Engineer: The target is a GFA family protein from an unclassified Defluviimonas, possibly one domain of it. The binder is a nanobody of 126 residues. Here are the two starting sequences, each numbered sequentially from its first residue.

Target: MRYEAEVFLHNGYICPCTICQRSTGQPAEITVLIRAGTLRYLKDEPKYYVSSADGKRGFCGTCRSRIVWQALRPDDDWLTNLTVGTLDRPGEVRVTRHIYADTQLP

Starting binder: EVQLVESGGGLVQPGGSLRLSCAASGRTSSLEGMAWFRQAPGQEREFVAGIAIIVGKILYADSVRGRFTNSRDNSKNTLYLQMNSLRAEDTAVYYCAALGPLYHRSLRNRDDYDYWGQGTLVTVSS

A model of the two together, with the target as the first chain:
């Protein structure tokens, strides 16, 4: 799986909700917001599943890595976040939003 | 946290125009979405128009597309709704709403919004 996108480096999110915990097998999911219309898959495309009323999640069909969260409606696909661990330079992302903290693990 | 104050509602004839304003105050730098919803008597509060602040995307309900214009003044933290070609079915209380993180949420879903204004009444009648 290879992709390119423009990211908002200061819009990183950490989400410890139970959906994010289960979809990653980790205490939380860390993502970054992308600029609308800039995501392009260069090799393969992720496989998607509907994960909530508002969103779908994509994963690599080969390695099963979680790649993307995207708003469910086709009209709203401009709202797209990428998993930070699948970026070439994940350390450049600043996590500035901590959402759904009520389910976070100690 | 964030307070939202709507203004600009009133009585207008069909075909007329109104401009609604929503002033945001408090911790507004964390907001990622703002929207207008409306509620007619006996109806649920419904999405009218929204803006994703970081991405810059503006959305409209189909019933208002082409007639209403949603815009935001970053310097004043103010959301505007210019309503043209008003119809009787546009009569409602109009609410300003805002949300912090947009990730995992929908700009169209009233249940995702963290902050709400008091509402401003728009009446369209002859």
């Amino acid at each position: 799986m290879r992709y390119e996108a423009e990211v908002f480096l200061h819009n990183g999110y950490i989400c410890p909700c139970t959906i994010c915990q289960r979809s990653t097998g980790q205490p939380a999911e860390i993502t970054v917001l992308i600029r609308a219309g800039t995501l392009r898959y260069l090799k393969d495309e992720p496989k998607y599943y509907v994960s909530s009323a508002d969103g779908k999640r994509g994963f690599c069909g080969t390695c099963r890595s979680r790649i993307v969260w995207q708003a469910l409606r086709p009209d709203d696909d401009w709202l797209t976040n990428l998993t930070v661990g699948t970026l070439d330079r994940p350390g450049e992302v600043r996590v500035t939003r901590h959402i759904y903290a009520d389910t976070q693990l100690p | 946290e964030v307070q939202l104050v709507e203004s600009g509602g009133g009585l207008v004839q069909p075909g007329g125009s109104l401009r609604l304003s929503c002033a945001a105050s408090g911790r507004t730098s964390s907001l990622e979405g703002m929207a207008w919803f409306r509620q007619a008597p006996g109806q649920e509060r419904e999405f009218v128009a929204g803006i994703a602040i970081i991405v810059g995307k503006i959305l409209y309900a189909d019933s208002v597309r082409g007639r209403f214009t949603n815009s935001r003044d970053n310097s004043k933290n103010t959301l505007y709704l210019q309503m043209n070609s008003l119809r009787a079915e546009d009569t409602a209380v109009y609410y300003c709403a805002a949300l912090g993180p947009l990730y995992h949420r929908s700009l169209r879903n009233r249940d995702d919004y963290d902050y709400w204004g008091q509402g401003t009444l728009v009446t369209v009648s002859s």

What does the site look like?

Analyst: It is a greasy surface with charges around it. The target's Phe8, Leu33, Trp78 and Leu79 offer apolar contact, as do Trp69 and Ile99 beside Tyr13. Charge comes from Glu29, Asp54, Arg57, Arg73, Asp76 and Arg97. The binder's CDR2 covers Leu33 and Trp78, its Glu32 in CDR1 pairs with Arg97, and its long CDR3 spans the rest, with Tyr103 amid Tyr13, Thr31, Trp69, Asn81 and Ile99. One weak spot is the binder's Asp112, close to the target's Asp54, a like charge. All of this, structures and binding effects alike, is computed rather than measured, and could be wrong.

Engineer: I'll call the best design so far the parent. Step 1 is Ser30Gln + Val55Met, in CDR1 and CDR2. Does the pair favour binding or disfavour it?

Analyst: It disfavours it, according to the predictions, so the parent stays as it is. Ser30 sits at the edge of the target's Arg97, and Gln30 lies against it. Val55 touches Leu33 and Trp78, and Met55 adds Ala36. Elsewhere, though, the binder's Leu59 loses Trp78 and its Arg108 loses a salt bridge with Asp76. The lost charge pair may outweigh the added contact, but the two substitutions can't be separated.

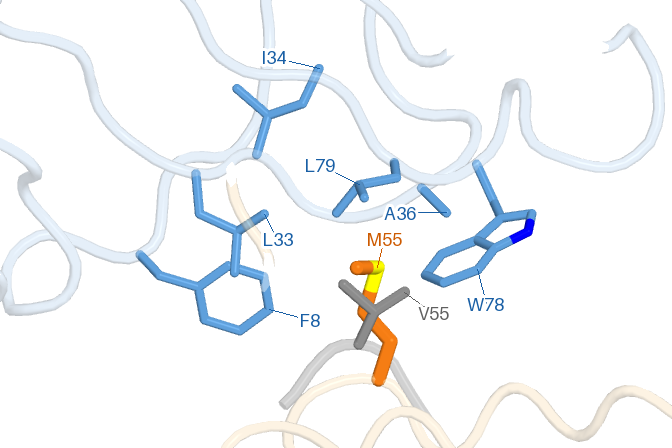
Close-up of Val55Met, with the old side chain in gray, the new one in orange and the target's Phe8, Leu33, Ile34, Ala36, Trp78 and Leu79 in blue. Here and below, any dashes link polar atoms that lie close in one sampled model; the text counts only contacts that most of the models share.

Engineer: Step 2 is Glu32Phe, in CDR1. Does this variant bind the target more tightly than the parent does?

Analyst: No, far less tightly, by prediction, and Glu32 stays. Glu32 hydrogen-bonds to the target's Tyr13, packs against it, and forms a salt bridge with Arg97. The model finds no reliable position for Phe32, so there are no new contacts to read. A likely reason for the drop is that Phe has no charge to offer Arg97.

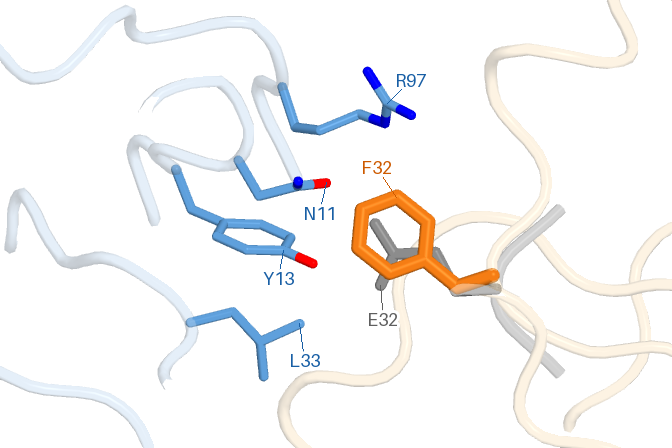
Close-up of Glu32Phe, old side chain gray and new one orange, with the target's Asn11, Tyr13, Leu33 and Arg97.

Engineer: Step 3 is Ile54Trp + His104Val, in CDR2 and CDR3. Would swapping the parent for this variant improve our hit against the target?

Analyst: No, it's a predicted setback, and the parent is kept. Ile54 rests on the target's Phe8 and Leu33; Trp54 keeps Leu33 but trades Phe8 for Asn11. His104 touches Cys15, Ile99 and Tyr100 and hydrogen-bonds to Arg57, whereas Val104 moves to Asp54 and Trp69. Arg108 again loses its salt bridge with Asp76, although Lys57 gains one with Asp77. Val's side chain cannot hydrogen-bond to Arg57, which may be part of the cost, but the Trp came in at the same time.

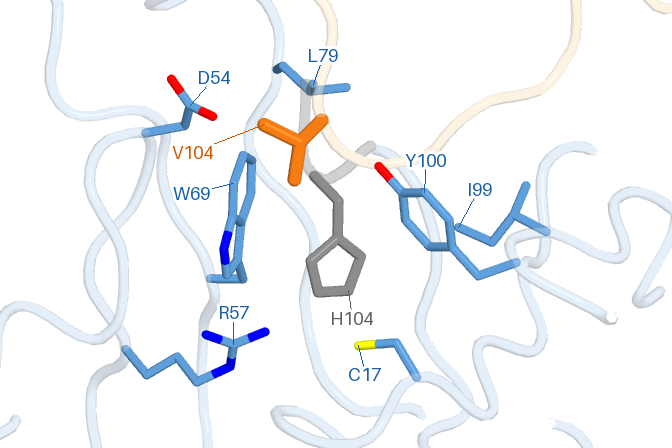
Close-up of His104Val, old side chain gray and new one orange, with the target's Cys17, Asp54, Arg57, Trp69, Leu79, Ile99 and Tyr100.

Engineer: Step 4 is Ser30Ala, in CDR1. Does it do anything to binding at all?

Analyst: Not really; it's predicted to be neutral, and Ser30 stays. Both Ser30 and Ala30 only graze the target's Arg97. Removing the hydroxyl costs nothing visible, which suggests that the Ser side chain does little here.

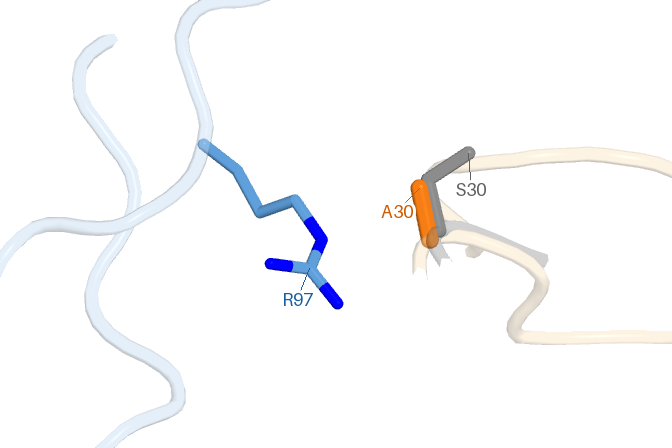
Close-up of Ser30Ala, old side chain gray and new one orange, beside the target's Arg97.

Engineer: Step 5 is Ser29Asp + Ser30Asn, both in CDR1. Following these, how does the binder compare with the parent in its binding to the target?

Analyst: It's expected to bind comparably, so the parent is unchanged. All four side chains, old and new, sit at the margin of the target's Arg97. Asp29 carries the charge that could suit an arginine, yet no salt bridge appears. It is probably too far out to matter.

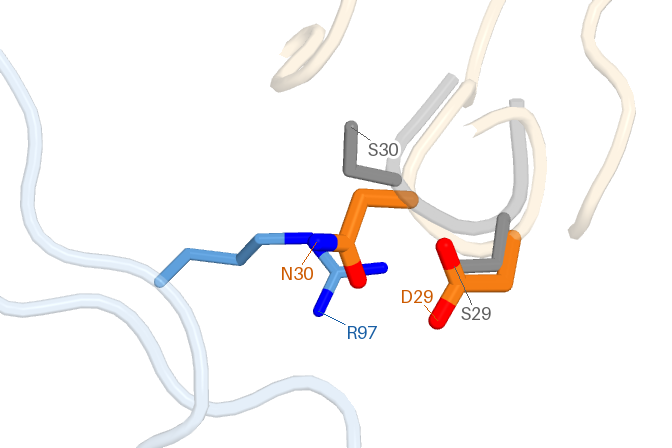
Close-up of Ser29Asp and Ser30Asn, old side chains gray and new ones orange, beside the target's Arg97.

Engineer: Step 6 is Tyr103Trp + Arg105Lys, both in CDR3. Do they favour binding or disfavour it?

Analyst: They favour it, on the predictions, and this variant becomes the parent. Tyr103 packs on the target's Tyr13, Thr31, Trp69, Asn81 and Ile99 and hydrogen-bonds to Glu29. Trp103 keeps the packing and adds Cys15, Cys20 and Glu29, though the hydrogen bond goes. Position 105 has only marginal contact with Asp54, Trp69, Leu79 and Tyr100, as Arg or as Lys. The larger aromatic surface of Trp may explain the gain, but no step tests it apart from Lys105.

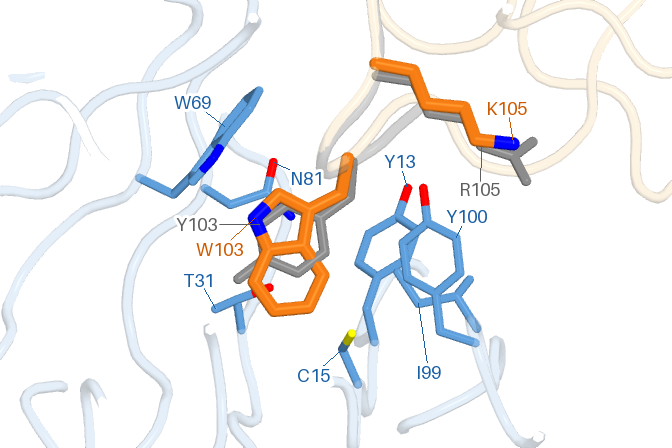
Close-up of Tyr103Trp and Arg105Lys, old side chains gray and new ones orange, with the target's Tyr13, Cys15, Thr31, Trp69, Asn81, Ile99 and Tyr100.

Engineer: So the parent now has Trp103 and Lys105. Step 7 is Pro101Ile + Asp112Lys, in CDR3. Does this variant bind the target more tightly than the parent does?

Analyst: Yes, more tightly, by prediction, and both substitutions are carried forward. Pro101 and Ile101 pack on the same target residues: Tyr13, Arg97 and Ile99. Asp112 sits near Asp54, negative against negative, while Lys112 forms a salt bridge with it. The backbone of Gly100 also gains a hydrogen bond to Arg97, and Trp103 gives up Cys20. Turning a repulsion into an attraction is a plausible source of the gain, though Ile101 may share in it.

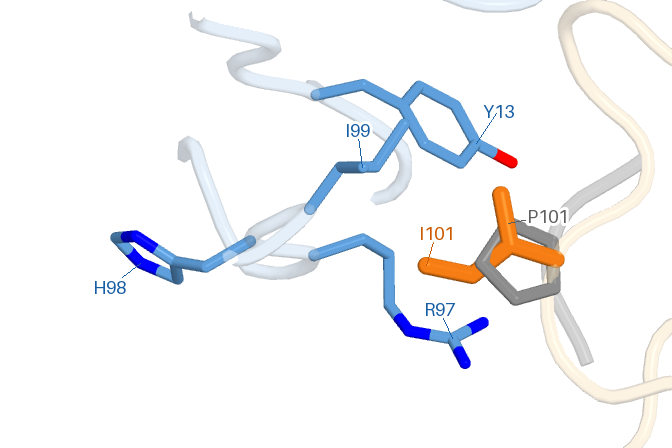
Close-up of Pro101Ile, old side chain gray and new one orange, with the target's Tyr13, Arg97, His98 and Ile99.

Engineer: Step 8 is Leu102Asp + Lys105Trp, again in CDR3, on the parent with Ile101 and Lys112. Would swapping the parent for this variant improve our hit?

Analyst: No, the prediction is a large setback, and neither is kept. Leu102 packs on the target's Trp78 and Leu79, while Lys105 stays at the fringe near Asp54, Trp69 and Leu79. Neither Asp102 nor Trp105 is placed reliably, so the new contacts are unknown. A charged Asp is a poor match for the greasy surface that Leu102 covers, which may account for much of the loss, but the effect of Trp105 isn't isolated.

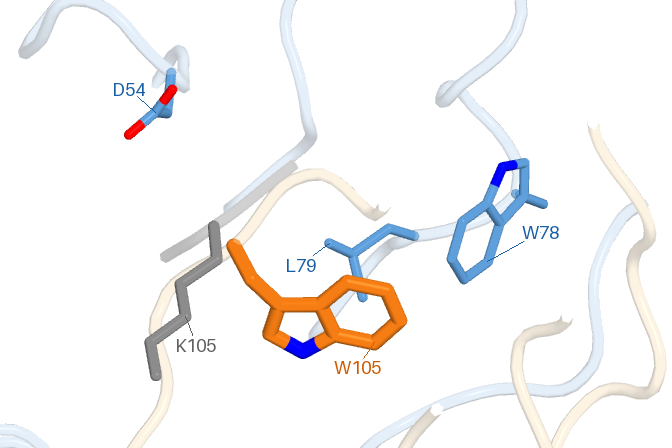
Close-up of Lys105Trp, old side chain gray and new one orange, with the target's Asp54, Trp78 and Leu79.

Engineer: Step 9 is Gly100Gln + Ile101Thr, neighbours in CDR3. Does the pair do anything to binding at all?

Analyst: Yes, it weakens it, according to the model, and the parent stands. The hydrogen bond to the target's Arg97 comes from the backbone at position 100 and survives with Gln. Ile101 packs on Tyr13, Arg97 and Ile99; Thr101 keeps Tyr13 and Ile99 but loses Arg97. Thr is smaller and more polar than Ile, so weaker packing is a reasonable guess, with Gln100 as a possible contributor.

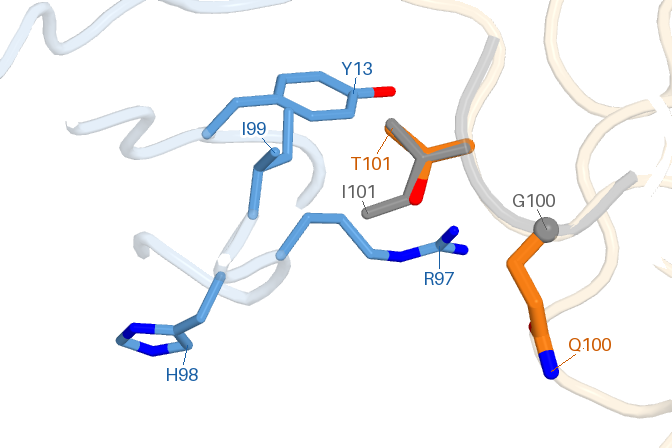
Close-up of Gly100Gln and Ile101Thr, old side chains gray and new ones orange, with the target's Tyr13, Arg97, His98 and Ile99.

Engineer: Step 10 is Lys57Trp + Trp103Ser, in CDR2 and CDR3. Following these, how does the binder compare with the parent?

Analyst: It's predicted to bind far worse, so Lys57 and Trp103 remain. Lys57 lies along the target's Trp78. Trp103 fills the space among Tyr13, Cys15, Glu29, Thr31, Trp69, Asn81 and Ile99. Neither replacement gets a dependable position in the model. Ser is far too small to replace that much aromatic contact, which probably hurts, but Trp57 could add to the damage.

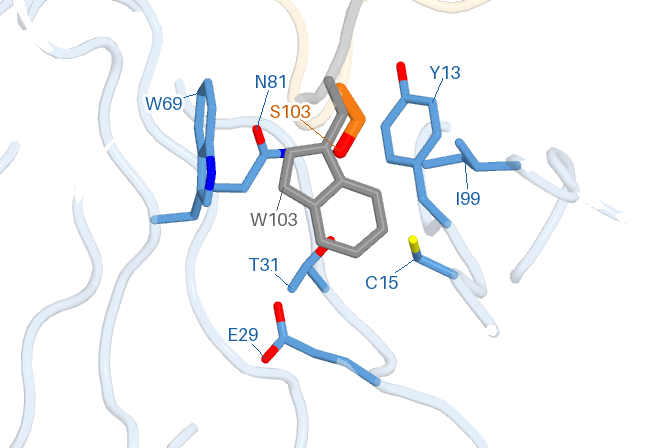
Close-up of Trp103Ser, old side chain gray and new one orange, with the target's Tyr13, Cys15, Glu29, Thr31, Trp69, Asn81 and Ile99.

Engineer: Step 11 is Ser106Met + Lys112Met, both in CDR3. Do they favour binding or disfavour it?

Analyst: They are predicted to disfavour it, and the parent is kept. Ser106 just reaches the target's Asp54 and Asp76, while Met106 packs on both and on Ala71. Lys112 has its salt bridge with Asp54, and Met112 merely brushes that residue. So the variant gains contact at 106 and loses a charge pair at 112. That loss is the likelier cause, since Met has no charge.

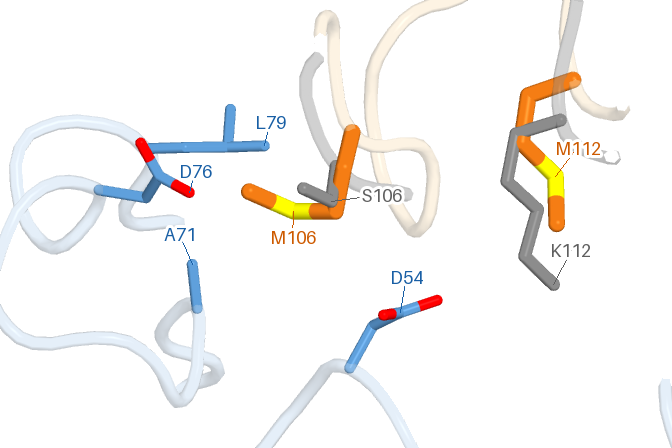
Close-up of Ser106Met and Lys112Met, old side chains gray and new ones orange, with the target's Asp54, Ala71, Asp76 and Leu79.

Engineer: Step 12 is Ala52Ser + Lys112Asp, in CDR2 and CDR3. Does this variant bind the target more tightly than the parent does?

Analyst: No, less tightly, by prediction, and nothing is carried forward. Position 52 packs on the target's Trp78 as Ala or as Ser. At 112, the salt bridge with Asp54 gives way to two like charges side by side. Trp103 regains Cys20 and His104 regains Tyr100, without rescuing the design. The restored repulsion is the probable reason, though Ser52 isn't cleared.

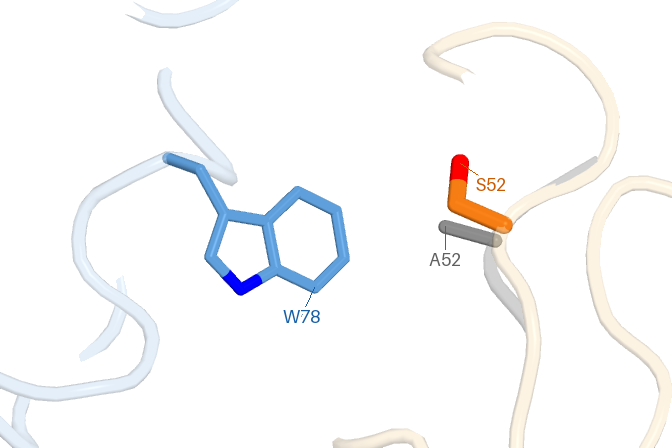
Close-up of Ala52Ser, old side chain gray and new one orange, beside the target's Trp78.

Engineer: Step 13 is Glu32Asp + Ile101Phe, in CDR1 and CDR3. Would swapping the parent for this variant improve our hit?

Analyst: No, it's a large setback in the predictions, and both parent residues stay. Asp32 retains the hydrogen bond to the target's Tyr13 and the salt bridge with Arg97, but loses Glu32's packing on both. Phe101 touches the same Tyr13, Arg97 and Ile99 as Ile101. The shorter Asp may fit less well, yet the contacts don't really explain so big a drop.

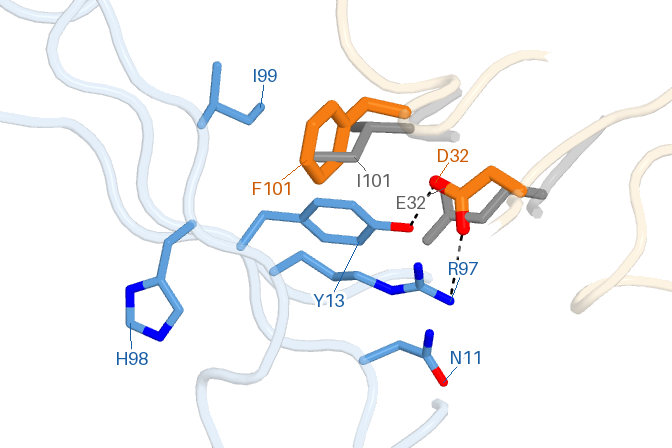
Close-up of Glu32Asp and Ile101Phe, old side chains gray and new ones orange, with the target's Asn11, Tyr13, Arg97, His98 and Ile99.

Engineer: Step 14 is His104Gln, in CDR3. Does it do anything to binding at all?

Analyst: Yes, it's predicted to strengthen it, and Gln104 joins the parent. In the parent, His104 packs on the target's Cys15. Gln104 instead hydrogen-bonds to Arg57 and packs on Trp69. With a single substitution, the gain belongs to this position. An uncharged, polar side chain plausibly suits a spot beside an arginine.

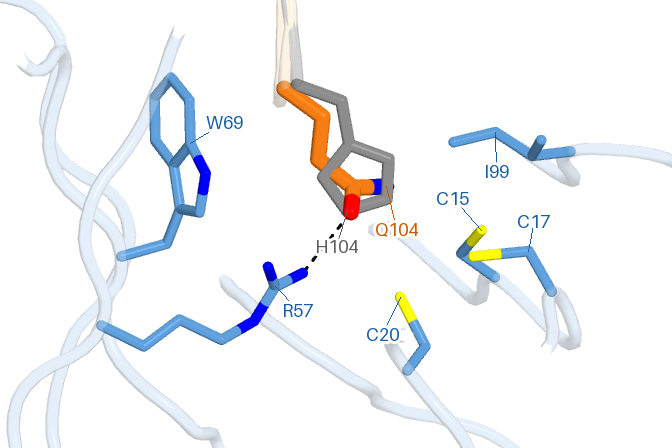
Close-up of His104Gln, old side chain gray and new one orange, with the target's Cys15, Cys17, Cys20, Arg57, Trp69 and Ile99.

Engineer: Step 15 is Lys105Arg + Ser106Arg, in CDR3, on the parent with Gln104. How does the binder then compare with the parent?

Analyst: It is expected to bind far worse, and the parent is unchanged. Arg105 stays peripheral, as Lys105 does. Ser106 packs on the target's Asp54; Arg106 forms a salt bridge with it but also crowds Arg73, a like charge. The binder's Arg108 is disturbed too, swapping its salt bridge with Asp76 for one with Asp75 and losing its packing on Arg73. Too much positive charge around Arg73 could be the problem.

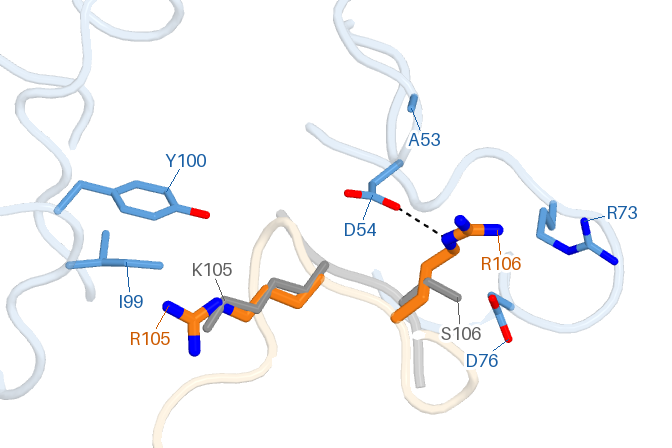
Close-up of Lys105Arg and Ser106Arg, old side chains gray and new ones orange, with the target's Ala53, Asp54, Arg73, Asp76, Ile99 and Tyr100.

Engineer: Step 16 is Lys105Arg + Ser106Asp, the same two positions. Do they favour binding or disfavour it?

Analyst: They disfavour it, by prediction, so Lys105 and Ser106 stay. Arg105 again has only fringe contact. Asp106 loses Ser106's packing on the target's Asp54 and puts a negative charge near both Asp54 and Asp76. Repulsion is the natural inference, with the usual caution about a paired change.

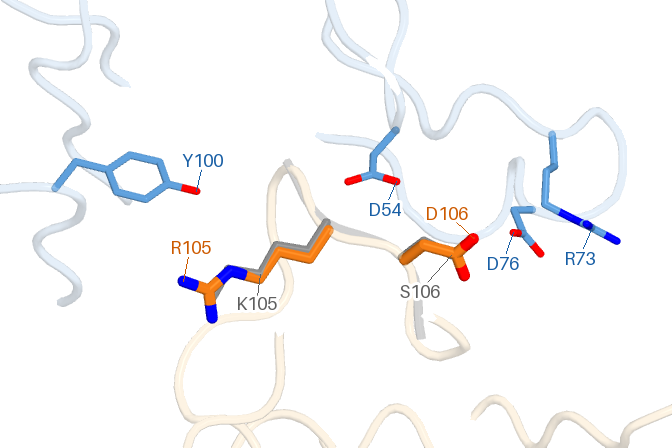
Close-up of Lys105Arg and Ser106Asp, old side chains gray and new ones orange, with the target's Asp54, Arg73, Asp76 and Tyr100.

Engineer: Step 17 is Leu102Ile + Trp103Tyr, in CDR3. Does this variant bind the target more tightly than the parent does?

Analyst: No, less tightly, on the predictions, and the parent holds. Ile102 keeps Leu102's contacts with the target's Trp78 and Leu79. Tyr103 gains a hydrogen bond to Thr31 but gives up packing on Cys15 and Glu29. The smaller aromatic ring is the likelier cause, though the change at 102 can't be ruled out.

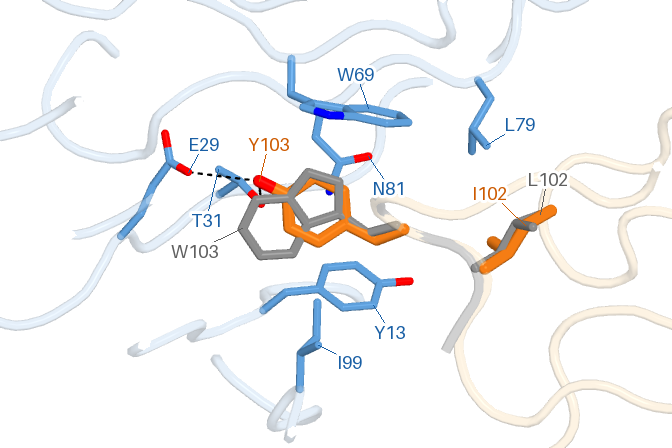
Close-up of Leu102Ile and Trp103Tyr, old side chains gray and new ones orange, with the target's Tyr13, Glu29, Thr31, Trp69, Leu79, Asn81 and Ile99.

Engineer: Step 18 is Lys112Arg, in CDR3. Would swapping the parent for this variant improve our hit?

Analyst: No, it's a lateral change by prediction, and Lys112 stays. Either residue forms the salt bridge with the target's Asp54. Both are positively charged, and that seems to be what counts here.

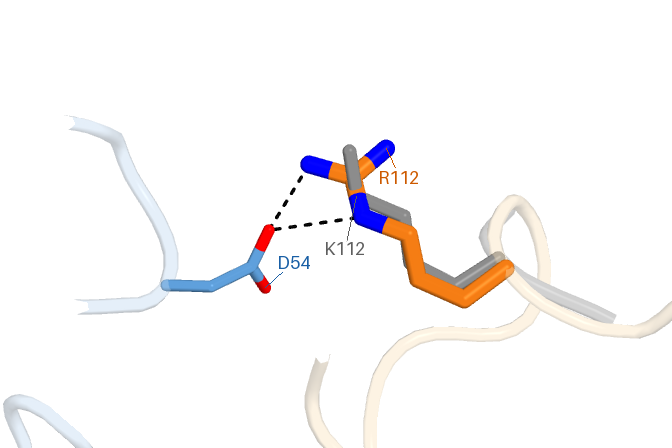
Close-up of Lys112Arg, old side chain gray and new one orange, beside the target's Asp54.

Engineer: Step 19 is Lys57Trp + Trp103Asn, in CDR2 and CDR3. Does the pair do anything to binding at all?

Analyst: Yes, it's predicted to weaken it greatly, and the parent is retained. Trp57 keeps the target's Trp78 and adds Ala36. Asn103 hydrogen-bonds to Thr31 and Asn81, but of Trp103's packing only Tyr13 and Ile99 remain. Small and polar, Asn probably can't make up for the lost aromatic surface, although Trp57 is present here as well.

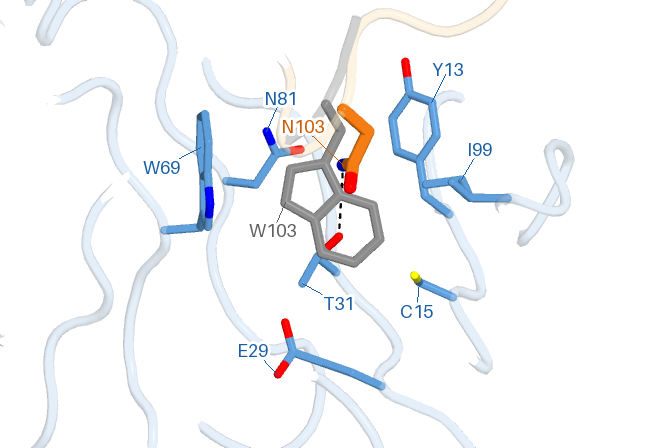
Close-up of Trp103Asn, old side chain gray and new one orange, with the target's Tyr13, Cys15, Glu29, Thr31, Trp69, Asn81 and Ile99.

Engineer: Which design stands as the overall best, then?

Analyst: The parent from step 14. It differs from the starting binder by Pro101Ile, Tyr103Trp, His104Gln, Arg105Lys and Asp112Lys, and is predicted to bind far better than that start.

Final binder: EVQLVESGGGLVQPGGSLRLSCAASGRTSSLEGMAWFRQAPGQEREFVAGIAIIVGKILYADSVRGRFTNSRDNSKNTLYLQMNSLRAEDTAVYYCAALGILWQKSLRNRDKYDYWGQGTLVTVSS

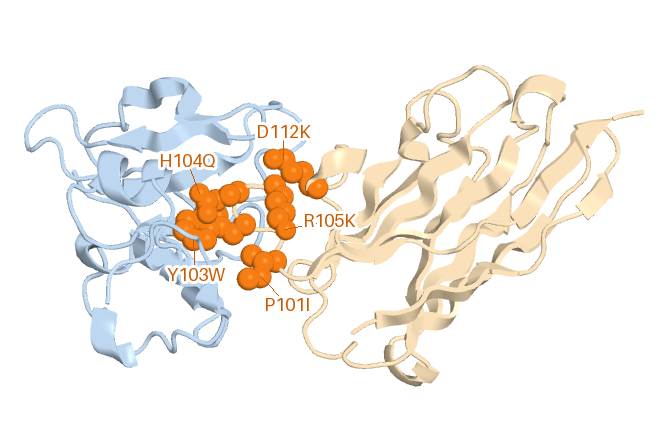
The whole final complex, with the target in pale blue, the binder in pale orange and the side chains that differ from the start as orange spheres.

Engineer: What does this target want from a binder?

Analyst: The predictions favour a large aromatic at 103, set among the target's Tyr13, Trp69 and Ile99. Trp looks better than Tyr, and Ser and Asn look poor, though every test there came with a second substitution. They favour a positive charge at 112 facing Asp54: Lys and Arg are equivalent, while Met and Asp appear only in weaker pairs. At 104, Gln beats His outright, with a hydrogen bond to Arg57.

Glu32 is worth keeping for Tyr13 and Arg97. Phe there is clearly bad, and even Asp sits in a much weaker pair. An apolar residue suits 102, against Trp78 and Leu79, and Ile serves at 101. In CDR2, Ala52, Ile54, Val55, Lys57 and Leu59 cover Phe8, Leu33 and Trp78, and no substitution tried there has helped.

What to avoid is negative charge near Asp54 and Asp76, and extra positive charge near Arg73. Ser106 is best left small, since Met, Arg and Asp all arrive in losing pairs. The salt bridge from Arg108 to Asp76 also deserves protection, as it is missing in three of the weaker variants. Positions 29 and 30, at the edge of Arg97, offer little: Ala30 is neutral, and so is Asp29 with Asn30.